Researcher: The target is a Ppx/GppA phosphatase domain-containing protein from Comamonadaceae, and the site is a mostly helical surface edged by loops.

The target sequence is: MNAPALPSTLHLAIGTAETTAVLSLPDGSEQRWRLPIGLGTLWPVPVSKQGPSALAIEHAIQTVEDAIQPLAGHIPAGARLGVAAGAMAPLQRAGAIWGLTHEAIPLAQIEREYQQLAARAVGAPQAHGSGFDDPAGDALVLILRECLHHLGFDAVHLTAA

The starting minibinder, 63 residues long, is: PPPPREPRRPARFVLYFFFRFAQLALLRAMARAGTPEEARALQEAIDDLTEFYFEMLRAIERQ

Structure prediction before any mutation:
């Protein structure tokens, strides 16, 4: 008998209009939340070819913070944040980010991607031509970043499903 | 939904809000930089801020 207890996992199924969060506890129980945020709902439509504006980012941060507020205080110490590997496709197209191990993406890497997005939005000179060419990728970075910081995770763990 | 099981970690939230505020202020300053040298100095400040934030996160987690 050498099976260590599995950590609790908060799994995010990030859709276009809605995100389902499922907290799985070691005793096999689950708690579920449906969050009114997704990859297609954070930005005003149409999204500029230069990406979202700084104001749009600030509004989107508030939107994500508000949506994840009900999870606050429910996340056990040591829990992992999980996302299906296939749901990371918007980030996988960026090449440089995927020179790393794919079992987990550390907070530092998500923060680096966010800094590129934010720098582009404020017009910083070194950001010209950087970042994603994809509003869904920008939204994914922002959702993950806010979850990592606000709910206290240090990485996004990639799962098969 | 059920009530929260654990109280929030106030130090981590305060640290993140400070980090986010300072980061945005530096990014806005960088966008207004008048020379490439100024922009590079502000990028270095952002990098230093980010490293400090992660150092403080690790310190909080050791408590």
């Amino acid at each position: 008998m050498n099976a260590p207890a599995l950590p609790s996992t908060l799994h995010l199924a990030i859709g276009t209009a809605e995100t389902t969060a499922v907290l799985s506890l070691p005793d096999g129980s689950e708690q579920r939340w449906r969050l009114p945020i997704g990859l297609g709902t954070l930005w005003p439509v149409p999204v500029s070819k230069q990406g979202p504006s700084a104001l749009a980012i600030e509004h989107a941060i508030q939107t994500v913070e508000d949506a994840i507020q009900p999870l606050a205080g429910h996340i056990p110490a040591g829990a992992r944040l999980g996302v299906a590997a296939g749901a990371m496709a918007p980030l996988q197209r960026a090449g440089a980010i995927w020179g790393l191990t794919h079992e987990a993406i550390p907070l530092a890497q998500i923060e680096r991607e966010y800094q590129q997005l934010a720098a582009r939005a404020v017009g910083a000179p070194q950001a010209h031509g950087s970042g994603f060419d994809d509003p869904a990728g920008d939204a994914l970075v922002l959702i993950l970043r806010e979850c990592l910081h606000h709910l206290g995770f240090d990485a996004v763990h990639l799962t098969a499903a | 939904p059920p009530p929260p099981r654990e109280p929030r970690r106030p130090a981590r939230f305060v640290l993140y809000f400070f980090f986010r505020f300072a980061q945005l202020a530096l990014l806005r300053a960088m966008a207004r930089a008048g020379t490439p040298e100024e922009a590079r100095a502000l990028q270095e400040a952002i990098d230093d801020l980010t490293e400090f934030y992660f150092e403080m996160l690790r310190a909080i987690e050791r408590q």

How do they meet?

Modeller: The structures and outcomes here are all computed predictions, not measurements. The site mixes acidic residues, including Glu58, Glu65, Glu111 and Glu146, with a nonpolar patch at Ala118, Ala119 and Val122. The binder lays its first helix across it, with further contacts from its opening loop and second helix. Each candidate is compared with its parent, the best design so far.

Researcher: What comes of changing the binder's Glu6 to Lys, Tyr16 to His and Ile46 to Ala?

Modeller: That candidate is expected to be a much weaker binder. In the parent, Tyr16 on the first helix hydrogen-bonds to the target's Arg145 and Glu146 and rests against His149 and His150. Histidine is shorter and may not reach those partners. Glu6 and Ile46 only graze the target, making Tyr16 the main suspect, but the candidate cannot be placed reliably enough to check.

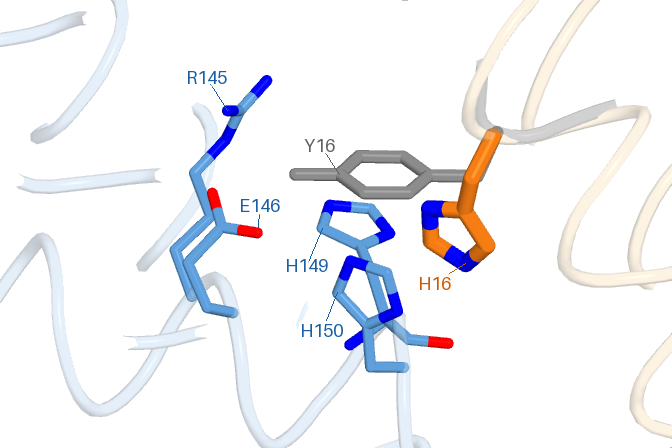
Tyr16 to His is overlaid on the parent's pose, with the old side chain gray, the new one orange and the target's Arg145, Glu146, His149 and His150 blue. These views use one predicted model apiece and draw its polar contacts as dashes; some don't hold up in repeat predictions, and the text doesn't count them.

Researcher: And Phe19 to Val with Leu57 to Phe?

Modeller: The pair is predicted to be severely damaging, and no dependable arrangement emerges. Phe19, on the first helix, lies against the target's Glu111, while Leu57 on the second brushes its Leu107. Valine offers less surface and suits helices poorly, though added bulk at 57 could also be responsible.

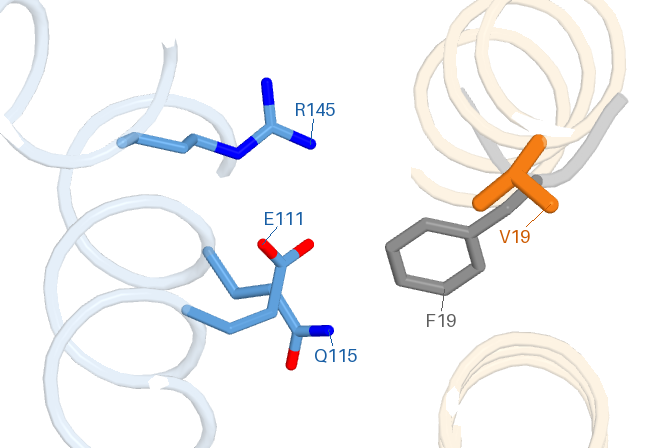
Phe19 to Val is shown near the target's Glu111, Gln115 and Arg145.

Researcher: What about Arg20 to Thr and Gln23 to Trp?

Modeller: A weaker binder is expected. Midway along the first helix, Arg20 forms salt bridges with the target's Glu65 and Glu146; threonine instead hydrogen-bonds to its Arg145. Tryptophan trades Gln23's hydrogen bonds to the target's Glu111 and Arg145 for contact with Tyr114, Gln115 and Ala118. The binder shifts, and the new packing apparently fails to repay the lost polar pairings.

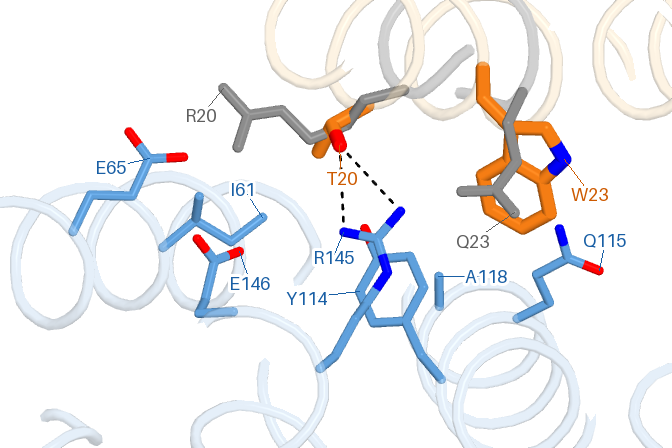
Gln23 to Trp and Arg20 to Thr appear with target residues including Glu65, Tyr114, Arg145 and Glu146.

Researcher: Suppose the changes are Gln23 to Asp and Arg28 to Tyr.

Modeller: They are predicted to be damaging. Asp23 hydrogen-bonds to the target's Gln115 but brings a negative charge close to Glu111. Tyr28 meets the target's Val122, giving up arginine's salt bridge with Glu58. Both changes plausibly worsen the charge match with this acidic surface.

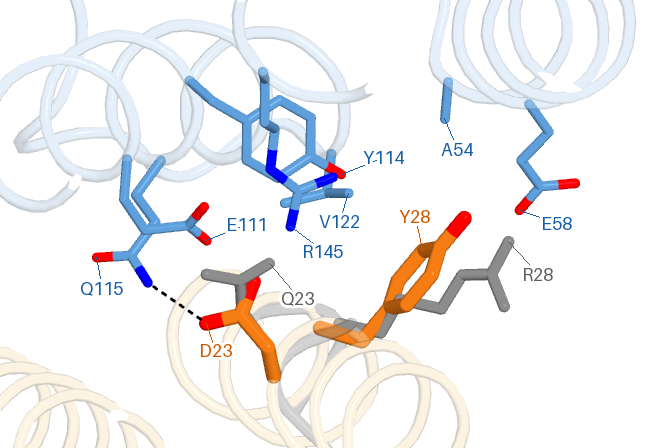
Gln23 to Asp and Arg28 to Tyr are drawn with the target's Glu58, Glu111, Gln115 and Val122.

Researcher: How do Pro4 to Tyr and Arg8 to Ser fare?

Modeller: They are predicted to be tolerated, with no gain, so the parent stays. In the opening loop, position 4 swaps contact with the target's Gly73 for Pro76, perhaps an even trade. Neither residue at 8 has a lasting partner on the target.

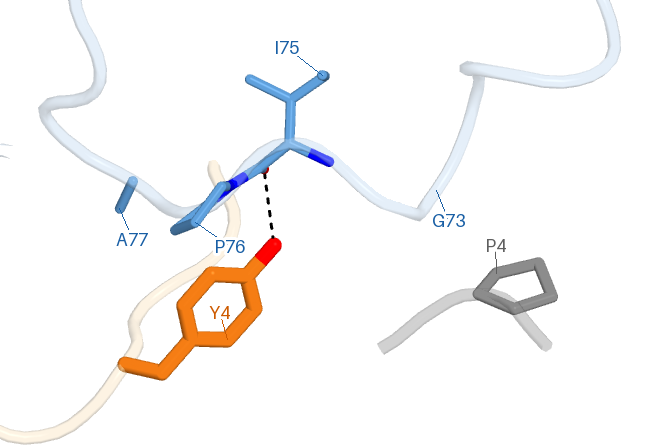
Pro4 to Tyr is shown by the target's Gly73 and Pro76, with the parent overlaid on the new pose.

Researcher: Take Arg5 to Asp with Phe19 to Met.

Modeller: This is expected to be a weaker binder. Methionine only skims the target's Glu111, Arg145 and His149, suggesting that a flexible chain replaces the flat ring poorly. However, the loop also loses Arg5's faint contacts and reverses a charge, so the blame may be shared.

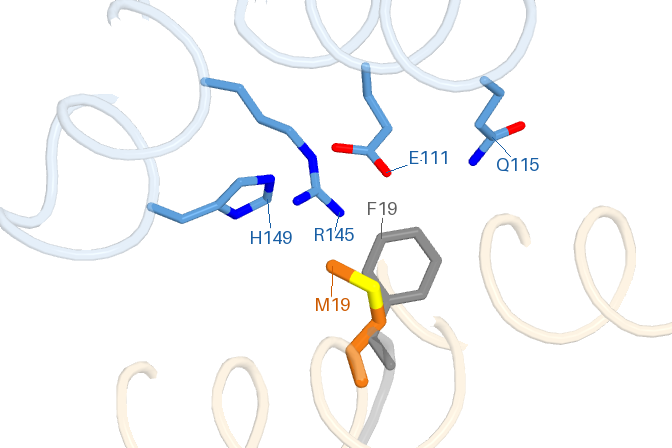
Phe19 to Met sits beside the target's Glu111, Arg145 and His149.

Researcher: What of Gln23 to Asn, Leu24 to Trp and Phe54 to Ile?

Modeller: Binding is expected to be about as strong as before, and the changes are not kept. Where Leu24 made only glancing contact, tryptophan spreads over the target's Ala54, Ile57, Ala118 and Val122 and hydrogen-bonds to Glu58. Meanwhile Asn23 bonds to the target's Gln115 in place of Glu111 and Arg145, and Ile54 retains the target's Ala108 but loses Leu107 and Glu111. Gains and losses may cancel in the shifted pose.

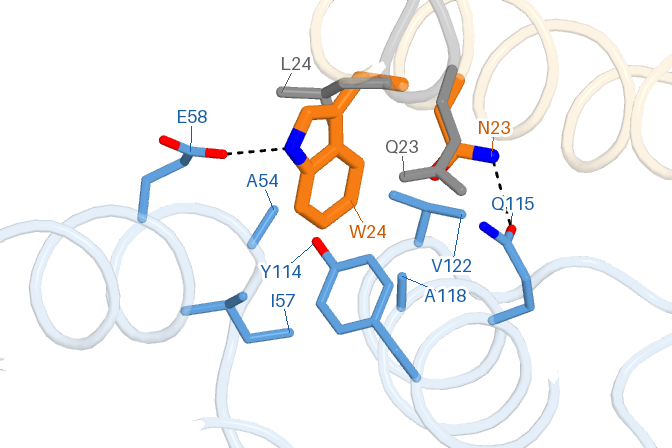
Leu24 to Trp and Gln23 to Asn appear among the target's Ile57, Glu58, Gln115 and Val122.

Researcher: And Pro3 to Phe with Arg5 to Lys?

Modeller: Those are predicted to be tolerated, without displacing the parent. Both original loop residues touch the target lightly and neither replacement settles against it, so there was probably little to lose.

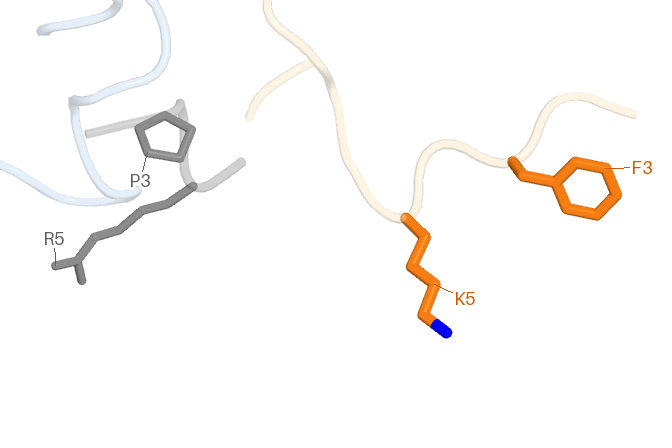
Arg5 to Lys and Pro3 to Phe are shown with the parent overlaid on the new pose and no target residue close enough to draw.

Researcher: What happens with Arg5 to Asn and Arg20 to Tyr?

Modeller: The prediction is a weaker binder. Tyr20 preserves contact with the target's Ile61 but, being neutral, cannot form the salt bridges to Glu65 and Glu146. As with threonine, the missing charge is a likely cause, though Asn5, which just grazes the target's Gly73, may contribute.

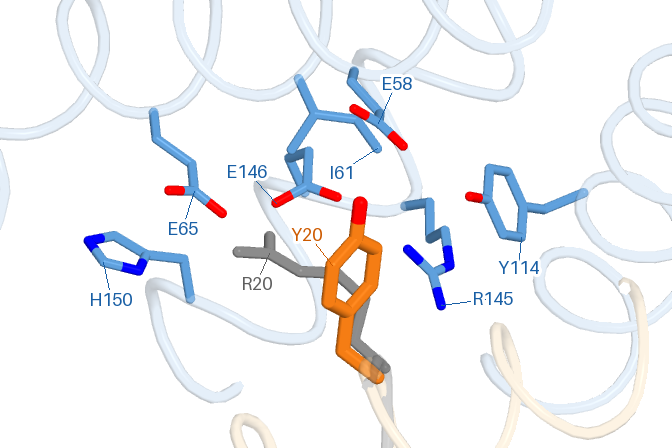
Arg20 to Tyr is drawn with the target's Ile61, Glu65 and Glu146.

Researcher: Consider Leu27 to Ile and Ala31 to Asn.

Modeller: Together they are predicted to be damaging. Late in the first helix, Ile27 keeps leucine's contacts with the target's Ala118 and Ala119 and adds Gln115. Asn31 loosens alanine's fit against the target's Val122. A larger polar group may suit that spot poorly, or isoleucine's branching may strain the helix.

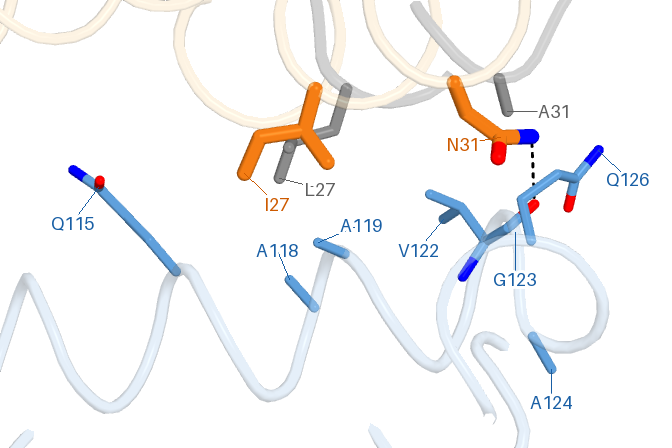
Leu27 to Ile and Ala31 to Asn face the target's Gln115, Ala118, Ala119 and Val122.

Researcher: How about Tyr16 to Arg and Ala31 to Glu?

Modeller: That candidate is expected to be a weaker binder. It adopts a different pose, with Arg16 pairing with the target's Glu58 and Glu65, away from tyrosine's partners around Arg145. Glu31 leaves the target's Val122 and scarcely reaches Pro125. New salt bridges seem insufficient when the original fit is lost.

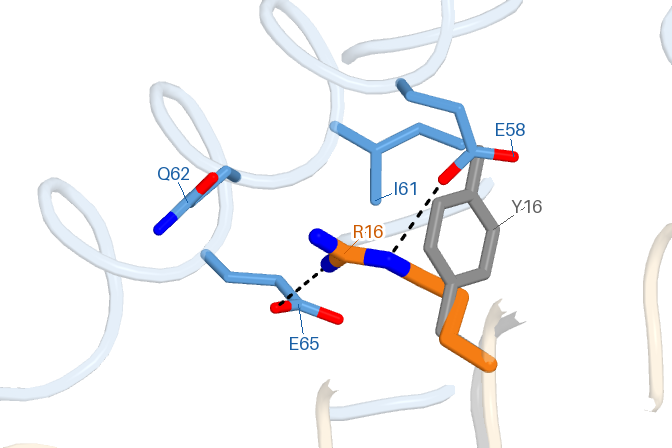
Tyr16 to Arg is shown near the target's Glu58 and Glu65, with the parent overlaid on the new pose.

Researcher: What do Arg12 to Val and Gln43 to Phe do?

Modeller: They are predicted to be tolerated, and the parent stands. Valine drops Arg12's contact with the target's Gly152, but the binder's Arg8 takes it up. On the second helix, Phe43 gains contact with the target's Gln126. These additions may offset the loss.

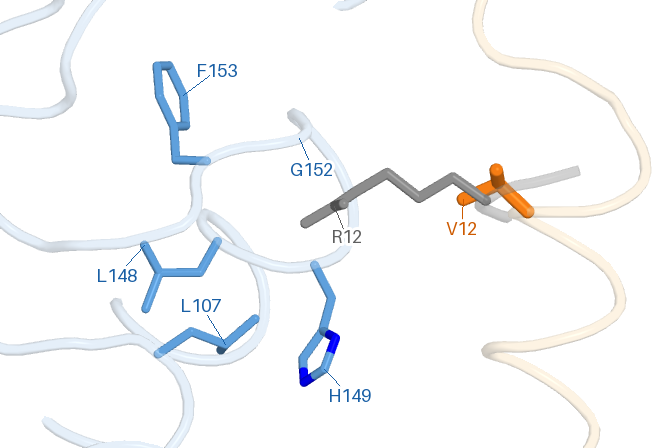
Arg12 to Val appears beside the target's His149, Gly152 and Phe153.

Researcher: And Ala31 to Gly with Leu57 to Ile?

Modeller: This is expected to be a much stronger binder, and it becomes the parent. The local contacts do not explain why: Gly31 has less contact with the target's Val122, and Ile57 loses a faint touch on its Leu107. Elsewhere, the binder's Arg12 gains a salt bridge with the target's Asp154. The helices may settle more favorably, but neither change can be credited alone.

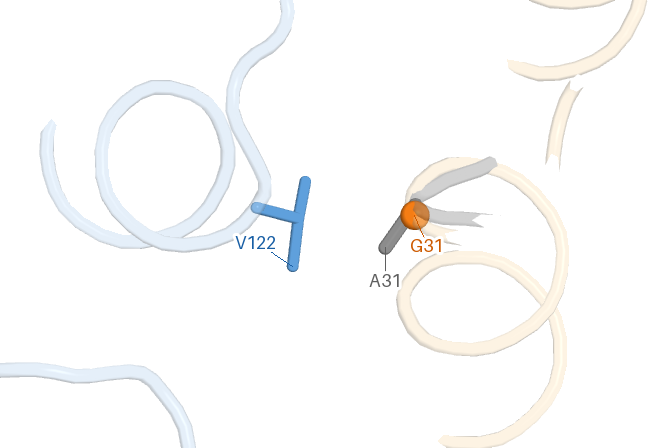
Ala31 to Gly is shown by the target's Val122, with the earlier binder overlaid on the new pose.

Researcher: From that parent, what about Pro2 to Val, Phe17 to Glu and Gln43 to Lys?

Modeller: The set is predicted to be damaging. Glutamate loses Phe17's packing against the target's His150. In this parent Gln43 hydrogen-bonds to the target's Gln126, which lysine merely brushes. Either loss could matter, while position 2 stays free of steady contact.

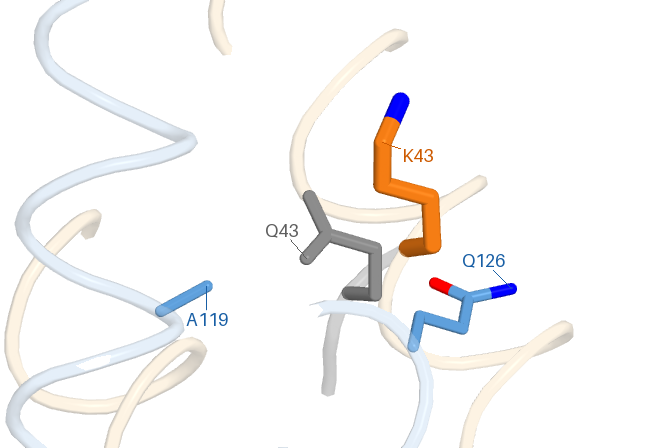
Gln43 to Lys is drawn with the target's Ala119 and Gln126.

Researcher: Suppose Arg5 to Leu comes with Phe54 to Tyr.

Modeller: A weaker binder is expected. On the second helix, Tyr54 still rests on the target's Leu107 and Ala108 but loses phenylalanine's contact with Glu111. The added hydroxyl may be awkward there. Position 5 has no stable target contact either way, although an effect on the loop remains possible.

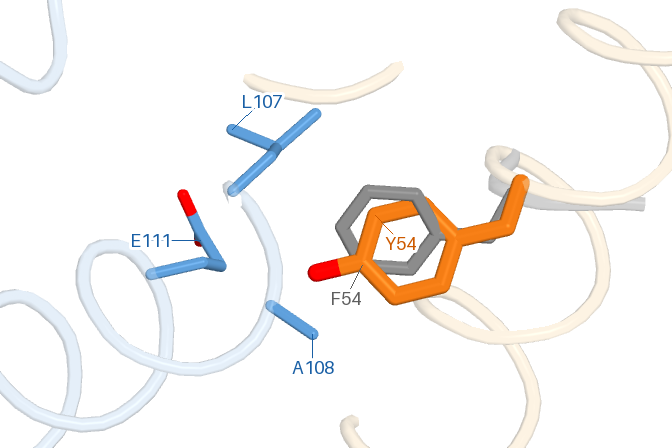
Phe54 to Tyr lies near the target's Leu107, Ala108 and Glu111.

Researcher: How do Leu27 to Phe and Arg62 to Ala compare?

Modeller: They are predicted to be advantageous, and both carry forward. Phe27 keeps leucine's hold on the target's Ala118 and Ala119 and extends to Gln115 and Val122. Small alanine side chains leave room for a broad ring, so better coverage is a plausible reason. Position 62 does not engage the target, though its effect is not separated out.

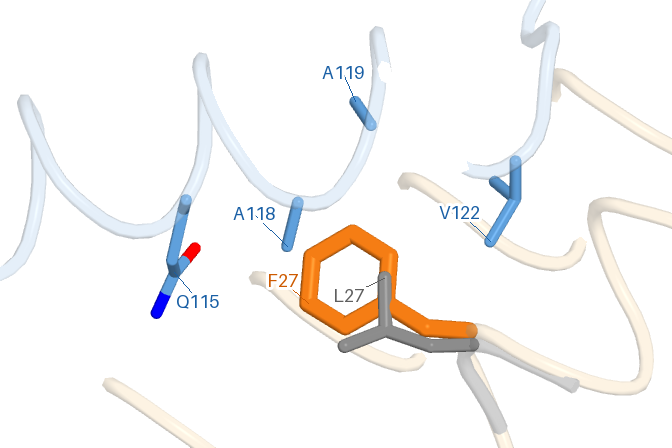
Leu27 to Phe is shown against the target's Gln115, Ala118, Ala119 and Val122.

Researcher: What about Pro10 to Gln, Asp47 to Glu and Arg58 to Lys?

Modeller: That candidate is expected to be a stronger binder and replaces the parent. None of these positions steadily contacts the target, before or after. Yet in the binder's loop, Pro3 now meets the target's Gly73 and His74, and Arg5 meets its Ala72. Glutamine and glutamate suit helices better than proline and aspartate, so the benefit may come indirectly through the binder's shape.

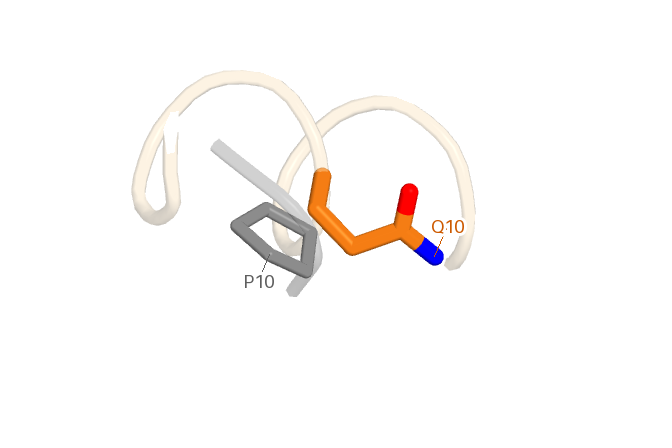
Pro10 to Gln is shown with no target residue close enough to draw.

Researcher: Which design is best overall?

Modeller: The one just described, which is expected to be a much stronger binder than the start and has a confidently predicted interface. It carries Pro10 to Gln, Leu27 to Phe, Ala31 to Gly, Asp47 to Glu, Leu57 to Ile, Arg58 to Lys and Arg62 to Ala.

Its sequence is: PPPPREPRRQARFVLYFFFRFAQLALFRAMGRAGTPEEARALQEAIEDLTEFYFEMIKAIEAQ

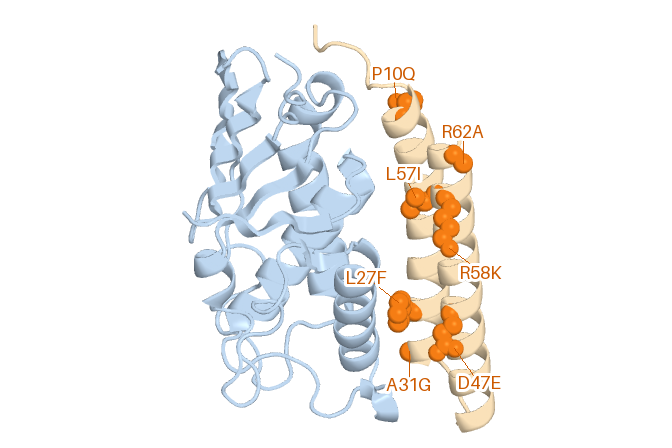
The whole final complex shows the target in pale blue and the binder in pale orange, with side chains that differ from the start as orange spheres.

Researcher: So what does this target want from a binder?

Modeller: The predictions favor a first helix that combines positive charges with aromatic rings. Arg20 and Arg28 pair with the target's Glu65 and Glu58, and Arg12, replaceable early on, ends up paired with its Asp154. Tyr16 hydrogen-bonds to the target's Arg145 and Glu146, and a neutral amide at 23 suits the area around its Glu111. Phenylalanines at 19, 27 and 54 cover the target's Glu111, its Ala118 patch and its Leu107 region respectively. On the second helix, Gln43, Thr50 and Tyr53 add hydrogen bonds.

Because the changes came in groups, individual preferences are inferences. With that caution, the predictions favor glycine at 31 together with isoleucine at 57, and helix-friendly residues at 10 and 47. They argue against replacing Tyr16, removing the rings at 17 or 19, neutralizing 20 or 28, putting an acid at 23, or placing larger polar side chains at 31.